Biochemist: What is the starting design, and how does it sit? The target is head decoration protein: MADYQIRRKSTSAAREIKASAHYSYITNGITLDGSKFAAGELVVEGQCLARNATTGKFEKVPADDAGGVLKAGYDTPVILDESVQFVLKDDGTNPDVTVGQVLVHGVVYAGMLKNATDGFKKALAGAIRFV

The starting minibinder has 85 residues: SIRMLLEKIDELMRYVAPISAELYMNLRIVKNHVLNFVRSGDVENLYEAAMILKRQVRDWNKISPYIADELHAIKMMVIREAQAQ

In silico complex, binder last:
Amino acid sequence: MADYQIRRKSTSAAREIKASAHYSYITNGITLDGSKFAAGELVVEGQCLARNATTGKFEKVPADDAGGVLKAGYDTPVILDESVQFVLKDDGTNPDVTVGQVLVHGVVYAGMLKNATDGFKKALAGAIRFV
Amino acid sequence: SIRMLLEKIDELMRYVAPISAELYMNLRIVKNHVLNFVRSGDVENLYEAAMILKRQVRDWNKISPYIADELHAIKMMVIREAQAQ
């Protein structure tokens, strides 16, 4: 499958989500489910993502279940550390995109994240420090 | 301040010169971007510098904690200067 989205990072504003030089990216990258993003969306670094266990693909973190826990059916919470531009297919839809700069360990500025629900942060608390 | 930023870049360049020609060259490019910003006010130079530094931190974070920490500190100084615009 062609990867249409890794060709450009956004540099339109100075942005750094990591508070430390010491971090790890997920091994072998992840696949973003293009159907779960707006057509042609620019997904900025700091986007919180979780894997839909049914599809094996990553989506924006959904609203928590009751009690502030990561929604059932989702696992593998991670944080995007690069910007990803969806480039539409001929039929006007997003392709799936493979991305590699996805944080699984480190220290991040909580105020710079998107969709960092309480359930998401609790699920990552053993691996990522939110400052 | 820009002066402190340029001093830290120069200091790290001297340290890495006998260690990595590639890192030295990338730091020279970063320095040139900072100098171009000083001359022109064009903040895109700071964005380019930060992008280069992000890649260098990634490349060095498992090789030398000292170099990675210095690169990250320089990157944060660049970002703070860009945000002040």

Structural biologist: Its third and fourth helices lie against a short target helix and the long loop that follows. Binder Y47 and I79 cover the helical end, around target A14. In the middle, binder K75 and M76 meet target E16, while binder V57 and H72 rest on target A21. Further along, binder D69, K62 and R58 reach target H22, S24 and Y25. These structures are predictions, and every change in binding is a computational model's assessment of them, not a measurement.

Biochemist: What does Y to E at position 47 do?

Structural biologist: The variant ranks about level with the start, which remains our baseline, the best design so far. The tyrosine lies across target S12, A13 and A14 and hydrogen-bonds to the S12 backbone, whereas glutamate only grazes A13. Those ring contacts apparently contribute little.

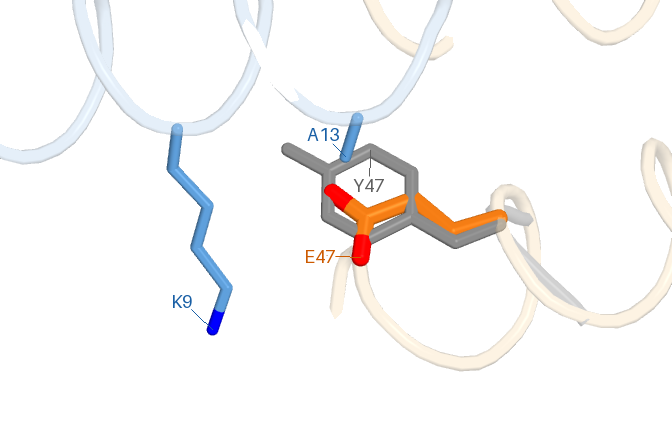
Y to E at position 47 near target K9 and A13, with the old binder overlaid on the new pose, the old side chain gray, the new one orange and target residues blue. Dashes in these pictures mark polar contacts in a single prediction; the discussion ignores those that don't recur across predictions.

Biochemist: And K to Q at position 62?

Structural biologist: The ranking hardly moves, so lysine stays. Its hydrogen bond to target S24 gives way to a faint touch on Y23, suggesting that this bond is dispensable.

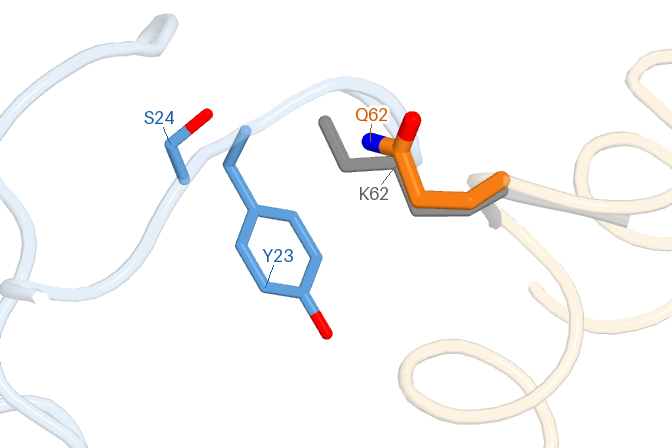
K to Q at position 62, beside target Y23 and S24.

Biochemist: How about R to H at position 58?

Structural biologist: That ranks better and becomes the baseline. Arginine rests on target Y25; histidine rests on both Y23 and Y25 and hydrogen-bonds to Y23. A compact polar ring plausibly suits these tyrosines. Binder K54 also trades its salt bridge with target D81 for a hydrogen bond to Q101 and escapes the like charge of target K18, so some of the benefit may be indirect.

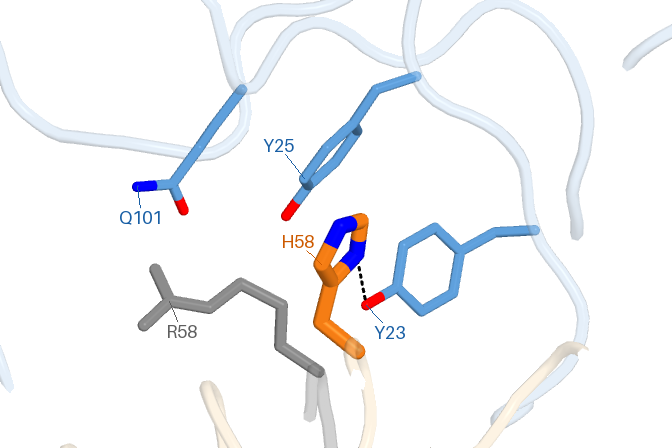
R to H at position 58, with target Y23, Y25 and Q101.

Biochemist: What happens with I to V at position 79?

Structural biologist: It ranks better, so valine joins H58 in the baseline. Isoleucine contacts target A14 and E16, while the shorter valine contacts A14 and R15. Binder H72 now reaches target K18, and binder Q83 settles against target A14. Binder K75 lies less snugly on target E16, but is also no longer near the positive K18. Removing a methyl group may let the whole helix seat more comfortably.

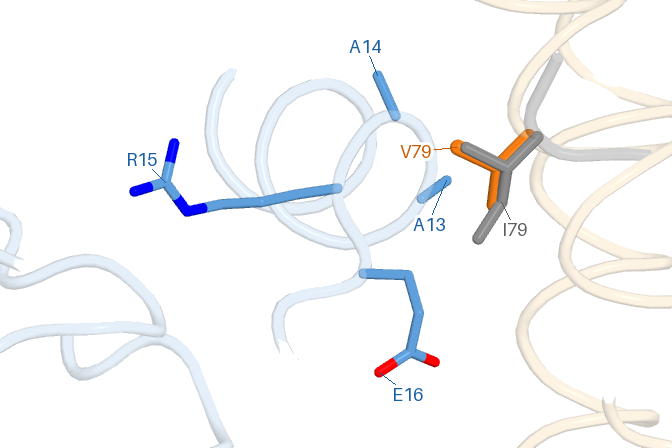
I to V at position 79, near target A13, A14, R15 and E16.

Biochemist: And V to P at position 79?

Structural biologist: Proline ranks worse, and valine stays. The pose shifts, contact with target R15 disappears, and A14 is only brushed. Binder Q83 loses its hold on target A14 too, although binder A50 and K75 find new contacts. Proline lacks the amide hydrogen a helix uses, so it may distort this stretch.

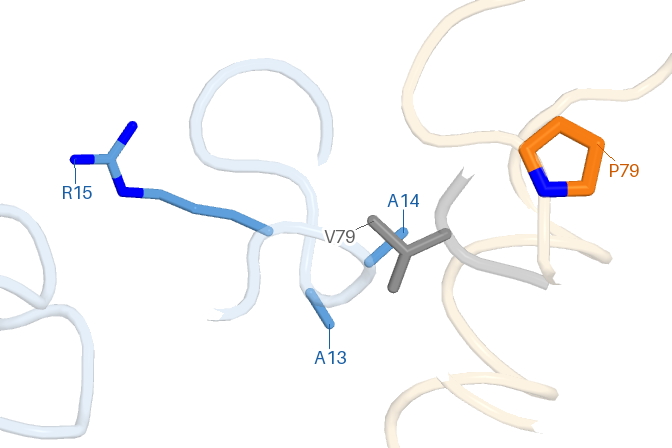
V to P at position 79, with target A13, A14 and R15.

Biochemist: What comes of K to Y at position 75?

Structural biologist: The variant ranks far worse. Tyrosine lies against target E16 and hydrogen-bonds to it, but cannot reproduce lysine's salt bridge. Binder H72 also loses contact with target E16 and K18, while binder K54 loses its bond to target Q101 and again sits near K18. Both the missing charge and the ring's disturbance of its neighbours probably matter.

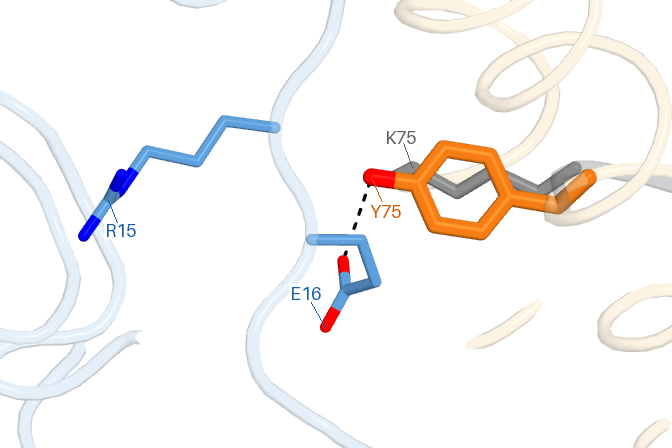
K to Y at position 75, beside target R15 and E16.

Biochemist: How does M to L at position 76 fare?

Structural biologist: It ranks about the same, so methionine remains. In the baseline, methionine touches target E16 and Y109. Leucine keeps only E16, while binder M51 picks up target K9. Either the Y109 contact matters little or the new contact offsets its loss.

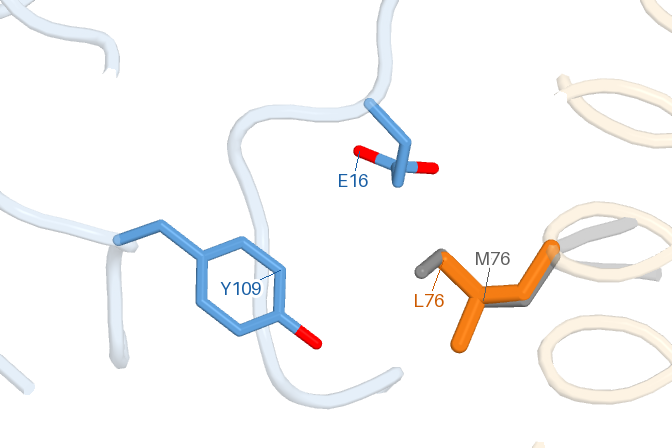
M to L at position 76, with target E16 and Y109.

Biochemist: What about P to S at position 65?

Structural biologist: The ranking is essentially unchanged, and the edit is left behind. Both residues merely skim target H22, so serine's hydroxyl seems to find nothing useful. Binder Q83 sits less closely on target A14, without evident cost.

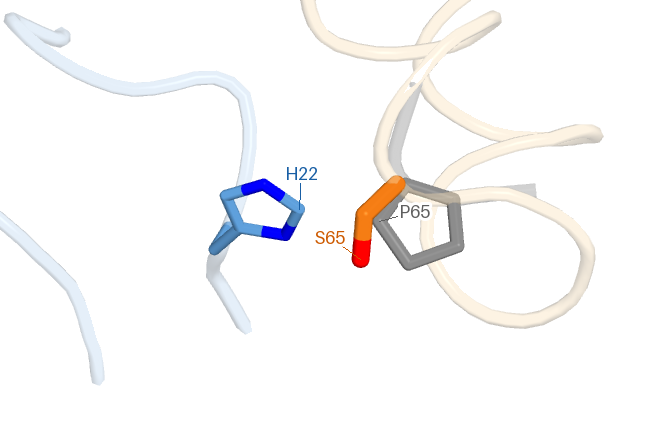
P to S at position 65, near target H22.

Biochemist: And N to D at position 61?

Structural biologist: That ranks far worse. Asparagine lightly touches target A21, H22 and Y23; with aspartate, the binder cannot be placed reliably. The side chains are similar in size, so the trouble may be a negative charge close to the loop or the loss of the amide's hydrogen-bond donor.

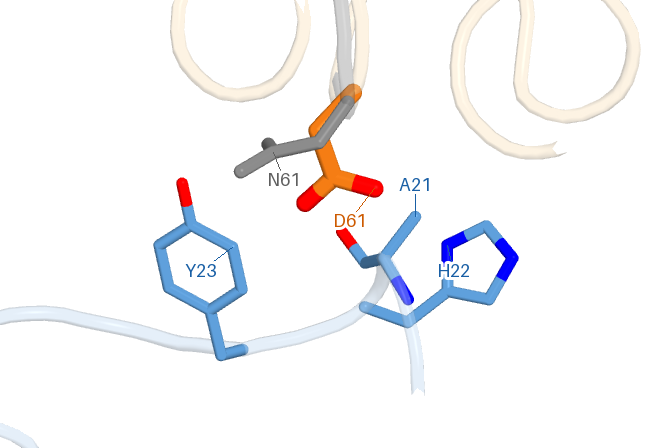
N to D at position 61, with target A21, H22 and Y23.

Biochemist: Where does Y to W at position 47 land?

Structural biologist: It ranks worse than the baseline. Here tyrosine hydrogen-bonds to target S10 and lies against S10 and A13. Tryptophan contacts target A14 instead, and binder Q83 loses its close fit there. The larger ring may be awkward to accommodate along the target helix.

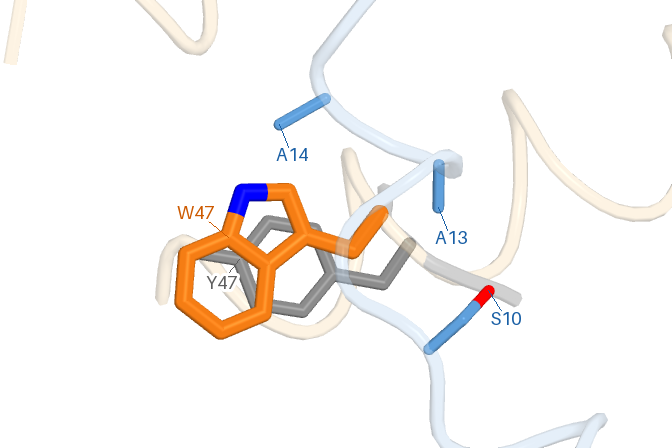
Y to W at position 47, near target S10, A13 and A14.

Biochemist: What does P to A at position 65 give?

Structural biologist: A near tie in rank, so proline stays. Alanine grazes target H22 just as proline does, while binder V79 and Q83 ease away from target A14. Together with serine, this suggests a peripheral position that tolerates small residues.

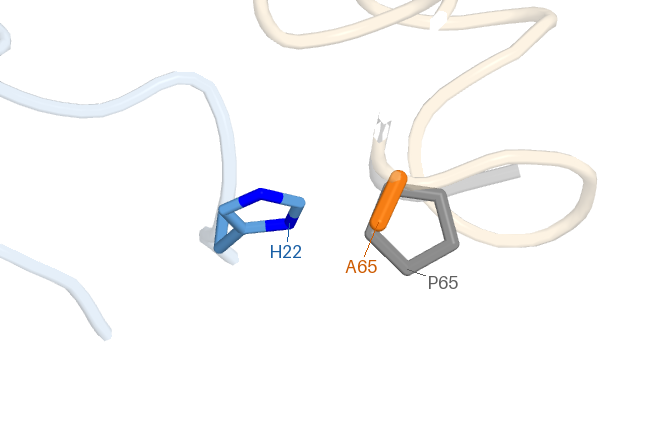
P to A at position 65, beside target H22.

Biochemist: How about A to L at position 68?

Structural biologist: Leucine ranks far worse. Alanine only just reaches target A21, and the variant has no dependable predicted arrangement on the target. My inference is that alanine occupies a tight space where leucine cannot fit. Light contact need not mean spare room.

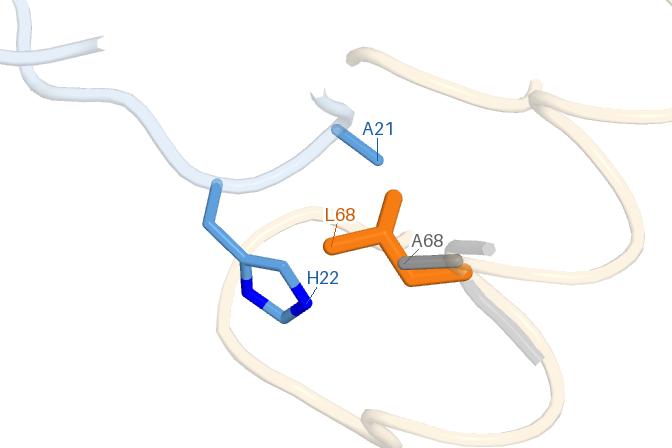
A to L at position 68, with target A21 and H22.

Biochemist: And Y to F at position 47?

Structural biologist: It ranks on a par with the baseline, which keeps tyrosine. Phenylalanine preserves the ring's contacts with target S10 and A13 but loses the hydrogen bond to S10, so the hydroxyl looks optional.

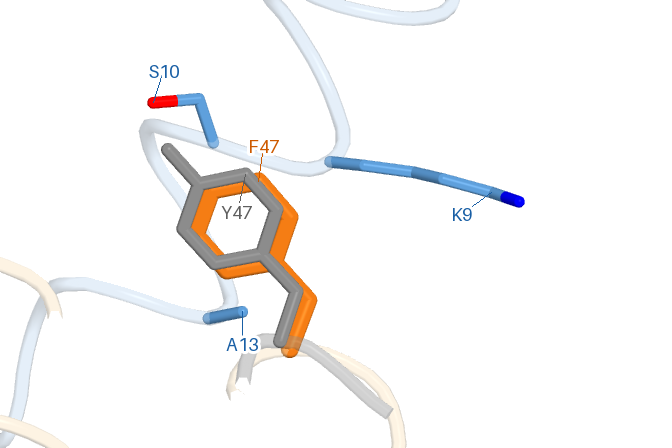
Y to F at position 47, near target K9, S10 and A13.

Biochemist: What is the effect of Q to F at position 83?

Structural biologist: The variant ranks worse. Glutamine rests on target A14 and hydrogen-bonds to its backbone, whereas phenylalanine finds no lasting partner. Binder Y47 also loses target A13, though binder E44 gains a bond to target S10. This spot seems to suit a polar group that can engage the backbone.

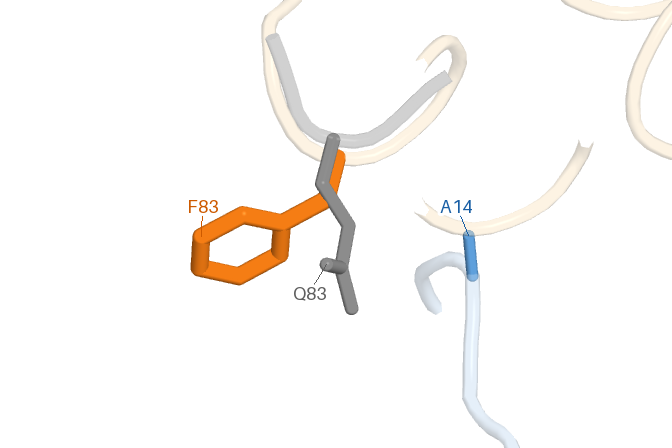
Q to F at position 83, beside target A14.

Biochemist: What about Y to G at position 47?

Structural biologist: There is no real change in rank, so tyrosine is retained. Glycine gives up target S10 and scarcely reaches A13, and binder Q83 fits less closely on target A14. Since glutamate is tolerated as well, tryptophan's penalty more likely reflects its bulk than the loss of tyrosine's contacts.

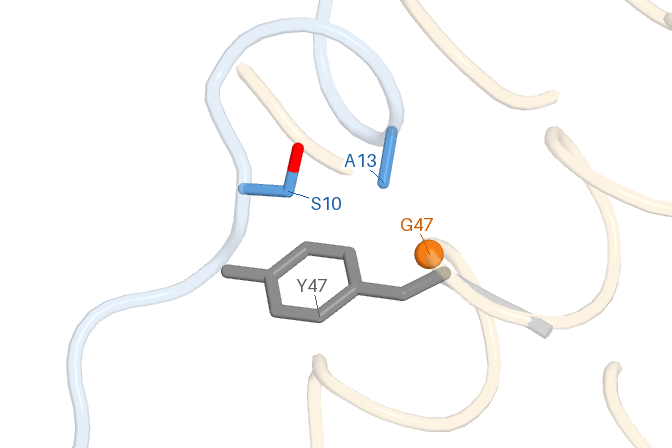
Y to G at position 47, with target S10 and A13.

Biochemist: How does N to F at position 61 compare?

Structural biologist: It ranks far worse. Asparagine's light touches on target A21, H22 and Y23 become firmer contact with Y23 alone, and binder M51 gains target K9. Those contacts do not explain the drop. With aspartate also faring badly, the position may need something both small and neutral.

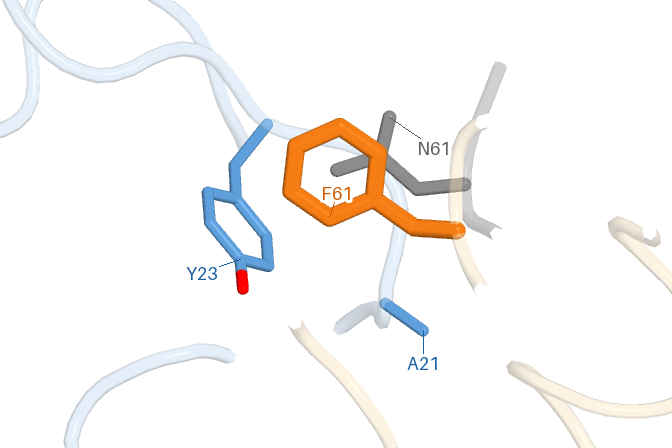
N to F at position 61, near target A21 and Y23.

Biochemist: And K to A at position 75?

Structural biologist: Alanine ranks worse. The salt bridge to target E16 vanishes, and the short side chain makes no consistent contact. Binder K54 swaps its bonds to target D81 and Q101 for one to the R15 backbone, and binder H72 exchanges target K18 for A19. Both replacements of this lysine point to the value of a positive charge facing target E16.

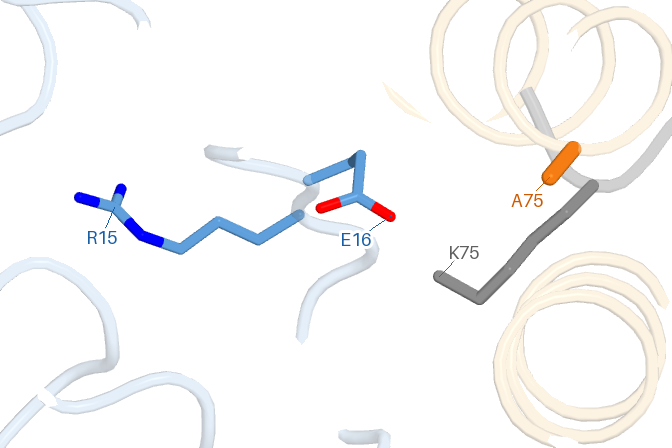
K to A at position 75, with target R15 and E16.

Biochemist: What happens with A to S at position 50?

Structural biologist: Serine ranks better and enters the baseline. It keeps alanine's contact with target A13 and adds a hydrogen bond to that residue's backbone. Binder M51 also settles onto target S12 and A13, while binder Q83 loses some contact with target A14. The hydroxyl probably supplies an anchor without demanding much space.

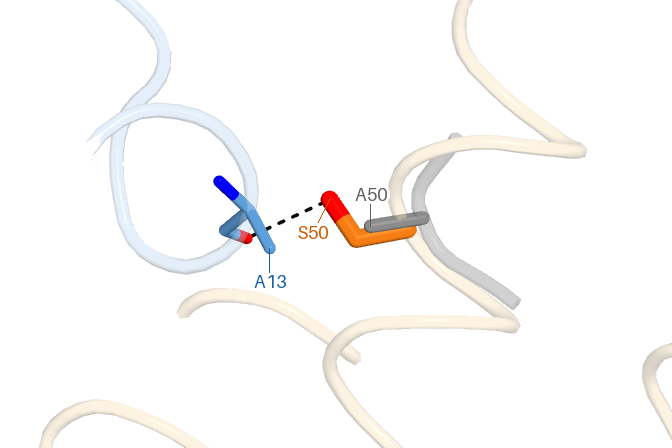
A to S at position 50, beside target A13.

Biochemist: Which design comes out best overall?

Structural biologist: The one combining R to H at position 58, I to V at position 79 and A to S at position 50. It ranks far better than the start, and its interface is predicted with confidence. Its sequence is: SIRMLLEKIDELMRYVAPISAELYMNLRIVKNHVLNFVRSGDVENLYEASMILKRQVHDWNKISPYIADELHAIKMMVVREAQAQ

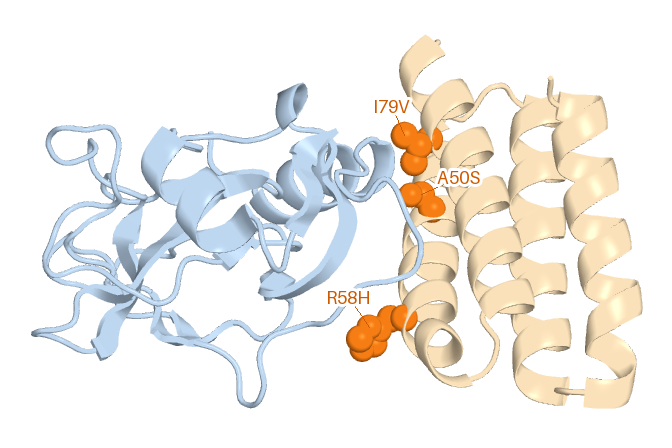
The whole final complex, with the target pale blue, the binder pale orange and the side chains that differ from the start as orange spheres.

Biochemist: So what does this target want from a binder?

Structural biologist: The predictions favor compact side chains fitted closely along its helix and loop. At the helical end, that means serine at binder position 50 and glutamine at 83 to bond with the backbone of target A13 and A14, plus valine at 79 against target A14 and R15. Along the loop, they favor lysine at 75 opposite target E16 and histidine at 58 against target Y23 and Y25.

Binder K54, V57, D69 and H72 also carry the modelled interface, and binder E44 and E48 form salt bridges with target K9, though no variant tests these directly. Binder positions 47, 62, 65 and 76 tolerate some substitution without gaining from it.

The predictions argue against tryptophan at 47, proline at 79, phenylalanine at 83 and removing the charge at 75. They strongly favor keeping binder N61 and A68 near target A21: despite their faint contacts, negative charge at 61 or extra bulk at either position is best avoided.